Interviewer: The target is the copper chaperone PCu(A)C from Sphingomonas.

Target sequence: MRIAGLVPFALLALAGCHREAKLSADQAWVRLPAVAGHPGAGYLTIHGGPEAERLLAVESPAAGSTELHESMKMGPGGMTGMQRLDGLDVSANGTVAFAPGGNHVMMFGLSPSLRPGGTVPFSVRFAKGPPLTVEAKVVGAGDAAPY

Starting nanobody, numbered sequentially: QVQLQESGGGLVQAGGSLRLSCAASGNISGIYYTGWYRQAPGKERELVASIYSNGYTNYADSVKGRFTISRDNAKNTVYLQMNSLKPEDTAVYYCAADKYIPPDGSADQLSAGAYWGQGTQVTVSS

Structure prediction before any mutation:
């Protein structure tokens, strides 16, 4: 009595559920200046997608103009200086943080109607991908960072 | 090292005009901010007007509409045009330039590395 069973070779492909990183931004906020009419500072975190990108600008309808800046040592005695950036590379699956003491968005001509506790939109513009819109929390000059 | 040379101060009648100049020389690369400050006898120094490298300007409320700050990049010179002068405008006027701006936006203080001119006297007689 010969039972020849063909056992099918099942290739168990472990297709892990991969969530592809997508280009996104969060943790956006604005520090109002201590003196009305002076520039404010914007901050956010940018999360890179599956491909490298270049951040070109962070803009807001609540600001007349904006600039990207980085912190760097520029002076004698190790003073921290700032330099305007024309853009900032975002590595594939990388993170770019704008935070106090680091990179920031200098915001000129802020709307005089802005108040701590409010929100304003950021428009985040890239070289290749579509712009992102993210809501930014507004804090006063002496307030704690909201994140 | 940056050197700032101020000129254009003097004695003027109330209602008159003066134009102050702040000429920058030396290692001027990276100057991001230039401001005019004034100090009257017995008073604290105050910001009068400022200009950023992108052309954004700011003015003290007491001088808005009367004073104008401007820059000539070819001459590396920042000007303060002072019109409709009042006796209250009598002060020593100082030019300051900075390569550093605080990230928190508190721009009413210059960095410790700011450069200063020697000051020029403006006297407005009644």
């Amino acid at each position: 009595m010969r039972i020849a069973g063909l056992v099918p070779f099942a290739l168990l492909a472990l297709a892990g559920c991969h969530r592809e990183a997508k280009l996104s931004a969060d943790q956006a906020w604005v520090r109002l200046p201590a003196v009305a009419g002076h520039p404010g500072a914007g901050y956010l975190t940018i999360h890179g997608g599956p491909e490298a990108e270049r951040l070109l600008a962070v803009e807001s309808p609540a600001a007349g103009s904006t600039e990207l800046h980085e912190s760097m040592k520029m002076g004698p005695g190790g003073m921290t200086g700032m330099q305007r950036l024309d853009g900032l590379d975002v590595s594939a699956n990388g993170t770019v943080a704008f935070a106090p003491g680091g990179n920031h968005v200098m915001m000129f001509g802020l709307s005089p109607s802005l108040r701590p506790g409010g929100t304003v939109p950021f428009s985040v513009r890239f070289a290749k991908g579509p712009p992102l819109t993210v809501e930014a929390k507004v804090v006063g000059a002496g307030d704690a960072a909201p994140y | 090292q940056v050197q700032l040379q101020e000129s254009g101060g003097g004695l003027v009648q109330a209602g008159g005009s003066l134009r102050l100049s702040c000429a920058a020389s030396g290692n001027i690369s990276g100057i991001y901010y230039t401001g005019w400050y004034r100090q009257a006898p017995g008073k604290e120094r105050e910001l009068v007007a400022s200009i950023y490298s992108n052309g954004y300007t700011n003015y003290a409320d007491s001088v808005k509409g009367r004073f104008t700050i401007s820059r000539d990049n070819a001459k590396n010179t920042v000007y303060l045009q002072m019109n409709s002068l009042k006796p209250e405008d009598t002060a020593v006027y100082y030019c300051a330039a900075d390569k550093y701006i605080p990230p928190d936006g508190s721009a009413d203080q210059l960095s410790a590395g700011a450069y200063w001119g020697q000051g020029t006297q403006v006297t407005v007689s009644s």

Designer: All structures and effects here are computed predictions, judged at the interface rather than measured.

Interviewer: What do N58P and P103W do to the binder?

Designer: N58 in CDR2 rests against target H38, while P103 in CDR3 touches target M82 and hydrogen-bonds to Y43 through its backbone. Computed binding goes up, making this variant the parent sequence. P58 stays against H38, W103 reaches target P100 and G101, and binder Y52 gains a hydrogen bond to H38. Either mutation could be responsible.

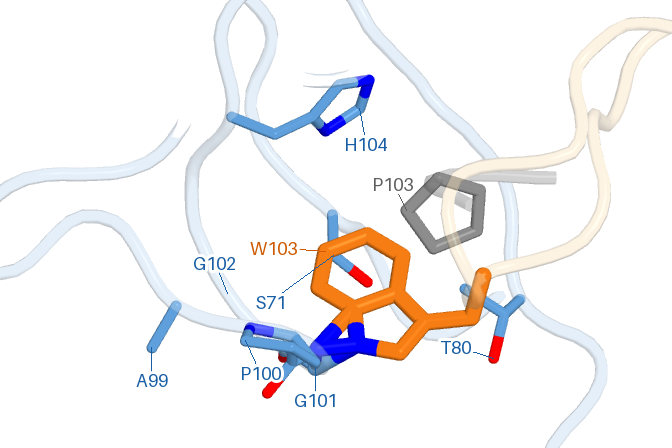
Binder P103W near target P100 and G101, with the old side chain gray, the new orange and target residues blue. Only one of the repeated predictions is pictured each time, with dashes for its possible hydrogen bonds; a bond that most other predictions lack is treated as absent in the text.

Interviewer: How about Y32F with K99D?

Designer: Y32 in CDR1 lies against target H69 and M106; K99 in CDR3 only grazes M82. The pair is computed to be strongly unfavorable. F32 shifts to target M82, and D99 remains peripheral. Losing the hydroxyl may unsettle the ring, though the charge reversal could also matter.

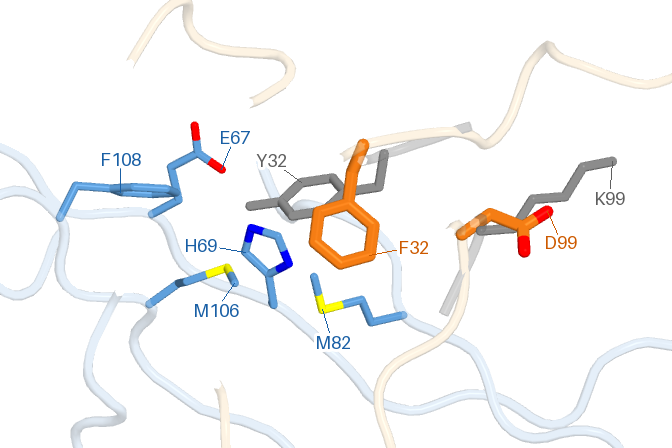
Y32F and K99D, with target H69, M82 and M106.

Interviewer: And Y32R with Y100W?

Designer: Y32 has those same partners, and Y100 in CDR3 covers target M74, T80 and G81. Computed binding drops sharply, with no reliable placement of the binder. Arginine may fit poorly where a ring sat, or tryptophan may be too bulky.

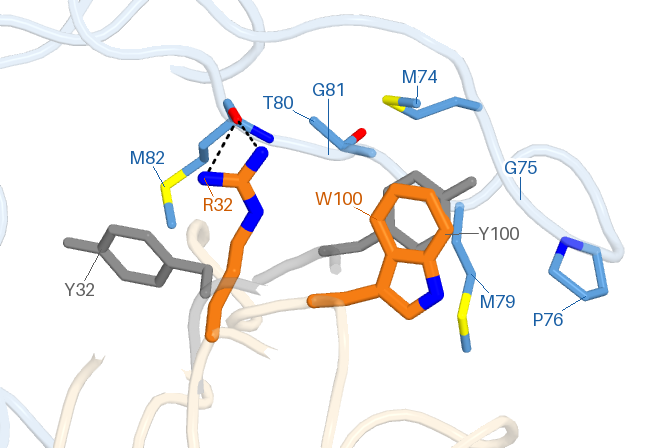
Y100W and Y32R, with target M74, T80 and G81.

Interviewer: What happens with Y52T and Y56T in CDR2?

Designer: Both tyrosines lean on target F108. Y52 also touches P39 and hydrogen-bonds to H38, while Y56 touches G109 and bonds to the G37 backbone. This variant is computed to be highly unfavorable, and its docking is uncertain. Threonine is probably too short to replace either ring.

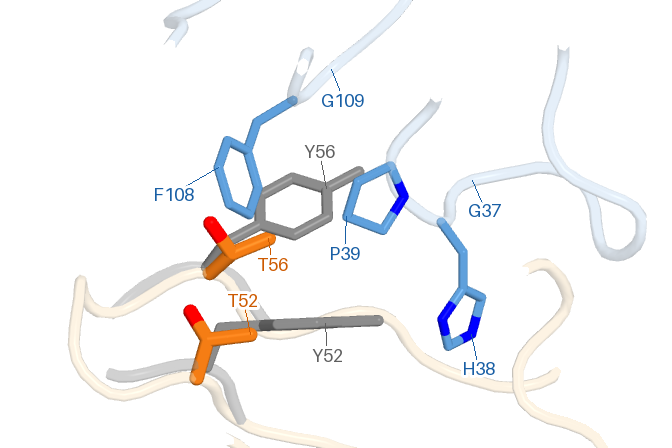
Y56T and Y52T overlaid on the parent pose, near target H38 and F108.

Interviewer: Suppose Y52D accompanies Y100W?

Designer: Y52 meets target H38, P39 and F108, and Y100 meets M74, T80 and G81. Computed binding falls steeply, again without a trustworthy pose. Aspartate would put charge against a largely nonpolar patch, but tryptophan's share of the loss is unknown.

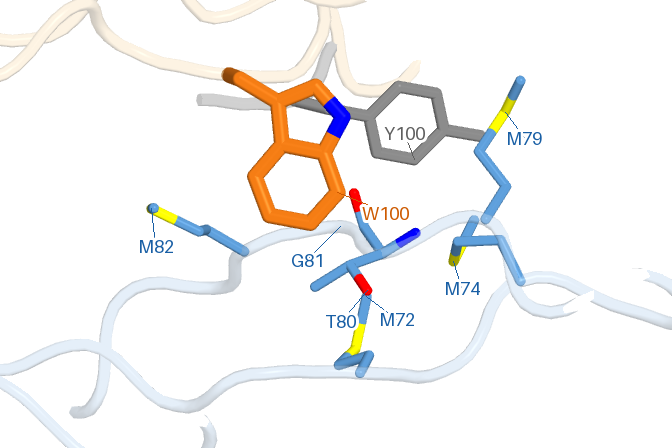
Y100W overlaid on the parent pose, near target M74, T80 and G81.

Interviewer: What about I101G and W103P in CDR3?

Designer: I101 touches target M82, and W103 touches target P100 and G101. Together they are computed to be very unfavorable. The binder moves, and neither new residue holds a steady contact. Since the starting design already has P103, I suspect the glycine, which removes a hydrophobic side chain and loosens the loop.

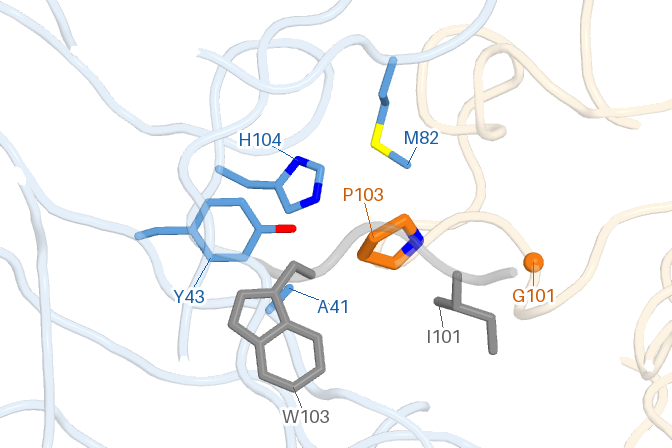
W103P and I101G near target Y43 and M82, with the old binder overlaid on the new pose.

Interviewer: How do Y100F and Q109N fare?

Designer: Y100 sits on target M74, T80 and G81, while Q109, also in CDR3, has no consistent partner. The variant is computed to be favorable and becomes the parent sequence. In a shifted pose, F100 keeps T80 and G81, and N109 touches and hydrogen-bonds to target H38. The hydroxyl at 100 seems dispensable, and the new H38 contact may help.

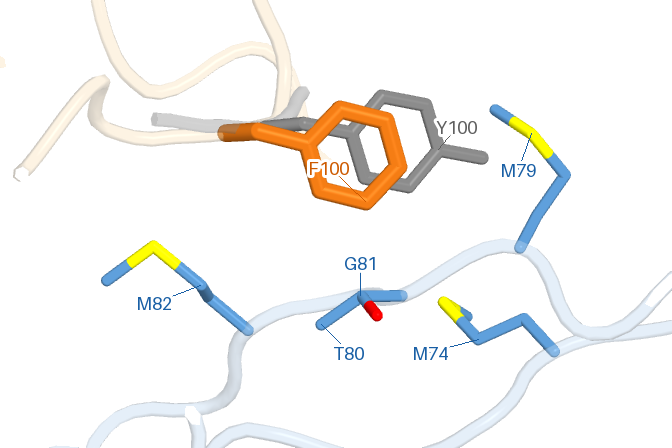
Y100F beside target M74, T80 and G81.

Interviewer: What of Y32L with N54K?

Designer: Y32 now hydrogen-bonds to target E67 and H69 and touches M106. N54 in CDR2 also bonds to E67 and touches F108. Computed binding goes far down, leaving no dependable pose. Lysine might seem suited to a glutamate, but these mutations remove both of those E67 partners, whose geometry may matter more than charge.

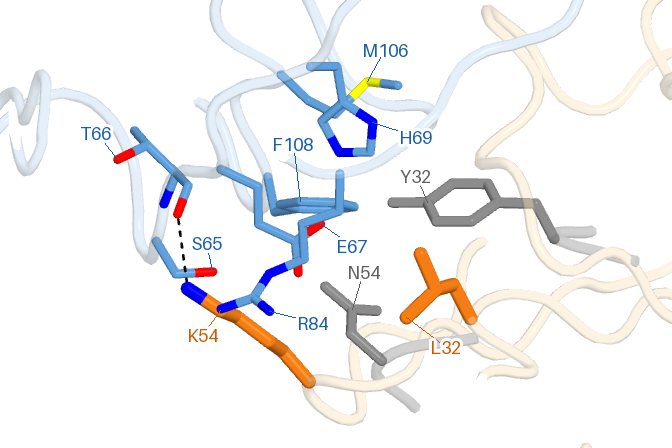
N54K and Y32L, with target E67, H69 and F108.

Interviewer: And W103P with N109L?

Designer: W103 by now contacts target A41, M82, H104 and M106, and N109 bonds to H38. Computed binding rises, so both mutations enter the parent sequence. The restored P103 touches target H104, and L109 spans V35 and H38. Leucine's nonpolar contact plausibly outweighs the lost hydrogen bond, though proline may contribute by stiffening the loop.

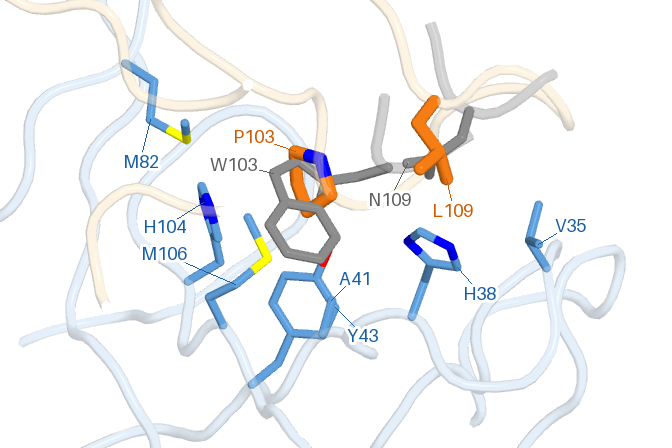
W103P and N109L, with target V35, H38 and H104.

Interviewer: What follows from Y56E and G105Q?

Designer: Y56 lies across target G37, F108 and G109, bonding to both glycine backbones. G105 in CDR3 just brushes A34. The result is computed to be strongly unfavorable. E56 keeps only F108, and Q105 finds no lasting partner. Glutamate cannot ordinarily donate hydrogen bonds as tyrosine does, a likely cost, although glutamine could also strain CDR3.

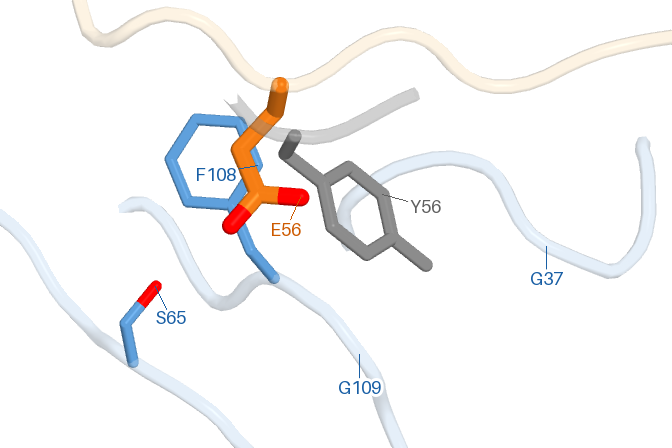
Y56E near target G37, F108 and G109.

Interviewer: How about Y32R with L109F?

Designer: Y32 bonds to target E67 and touches H69 and M82; L109 rests on V35 and H38. Computed binding plunges, and the binder cannot be placed with confidence. Arginine appears in another large loss, which casts suspicion on it, but phenylalanine may also crowd the target loop.

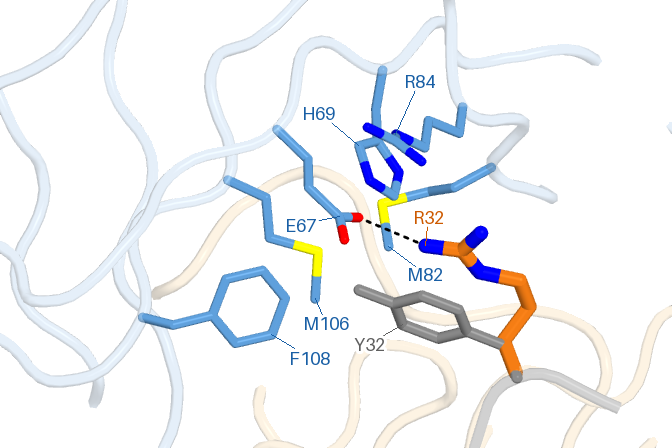
Y32R among target E67, H69 and M82.

Interviewer: What do Y52G and I101Q do?

Designer: Y52 engages target H38, P39 and F108, and I101 now touches M106. They are computed to be heavily unfavorable. The binder docks differently, with G52 lacking stable contact and Q101 over at target V35 and H38. Removing the ring and making 101 polar probably undermines the original arrangement.

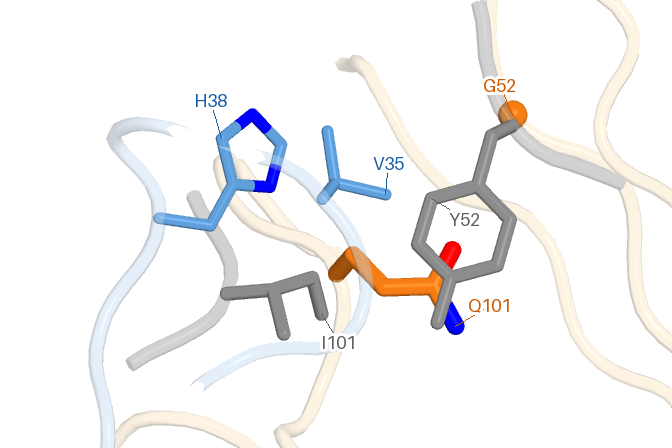
I101Q and Y52G near target V35 and H38, with the old binder overlaid on the new pose.

Interviewer: And Y32F with Y52F?

Designer: Y32 hydrogen-bonds to target E67, and Y52 to H38. Computed binding goes down, though less drastically. The pose shifts, leaving F32 on target M82 alone and F52 against H38, P39, M106 and F108. Both hydrogen bonds vanish, and CDR3 loses some contacts, suggesting that at least one hydroxyl helps align the binder.

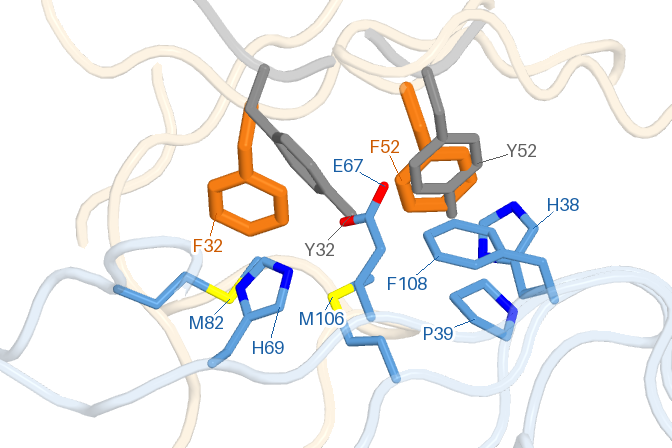
Y52F and Y32F, with target H38, E67 and F108.

Interviewer: What about S106V and L109Y in CDR3?

Designer: S106 skims target A34, while L109 contacts V35 and H38. This pair is computed to be markedly unfavorable. The binder shifts and V106 has no steady partner, yet Y109 keeps both of leucine's. The contacts don't explain so large a loss.

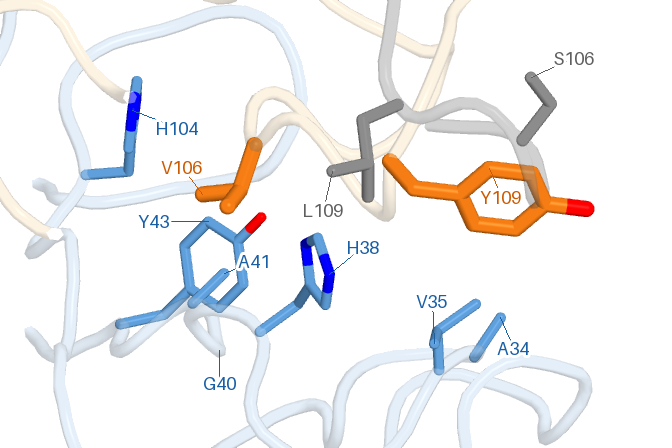
L109Y and S106V, with target A34, V35 and H38.

Interviewer: How does Y32K with P58A turn out?

Designer: Y32 sits among target E67, H69 and M82, and P58 touches H38. Computed binding declines severely, with no credible pose. Lysine apparently cannot stand in for tyrosine despite the nearby glutamate, though losing proline may add to the damage.

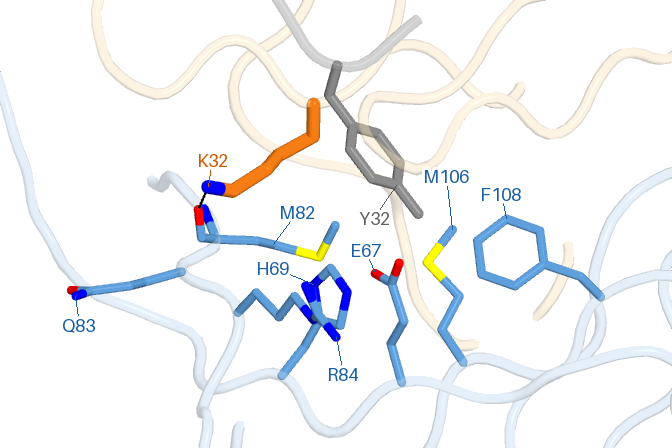
Y32K near target E67, H69 and M82.

Interviewer: Which design is best overall?

Designer: The one carrying N58P, Y100F and Q109L, with proline back at 103. Its computed binding is far above the starting design's, and its interface is confidently predicted.

Final sequence: QVQLQESGGGLVQAGGSLRLSCAASGNISGIYYTGWYRQAPGKERELVASIYSNGYTPYADSVKGRFTISRDNAKNTVYLQMNSLKPEDTAVYYCAADKFIPPDGSADLLSAGAYWGQGTQVTVSS

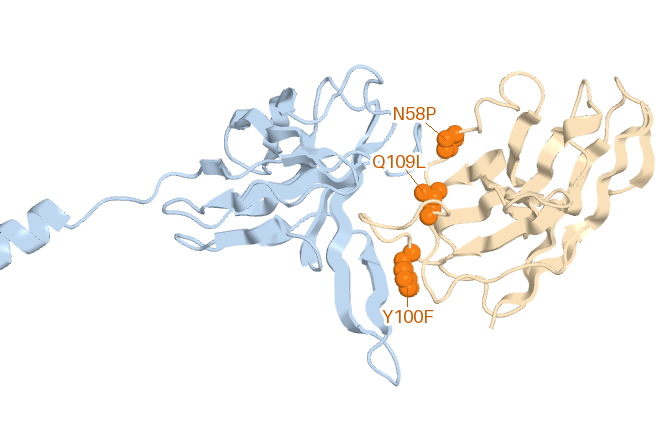
The final complex, target pale blue and binder pale orange, with side chains that differ from the start as orange spheres.

Interviewer: What does this target want from a binder?

Designer: The predictions favor rings that also hydrogen-bond: binder Y32 at target E67 and H69, and Y52 and Y56 around F108 and the G37 to P39 loop. Binder N54 also bonds to E67, and in the best model S53 bonds to target R84 while D104 forms a salt bridge with R31.

Elsewhere they favor nonpolar side chains: binder F100 on target T80 to M82, I101 on M106, P103 on H104, P58 on H38, and L109 on V35 and H38.

They disfavor replacing Y32, Y52 or Y56, especially with small or charged residues, as well as glycine or glutamine at 101, tryptophan at 100 and aromatics at 109. Because every mutation comes in a pair, these single-position preferences remain inferences.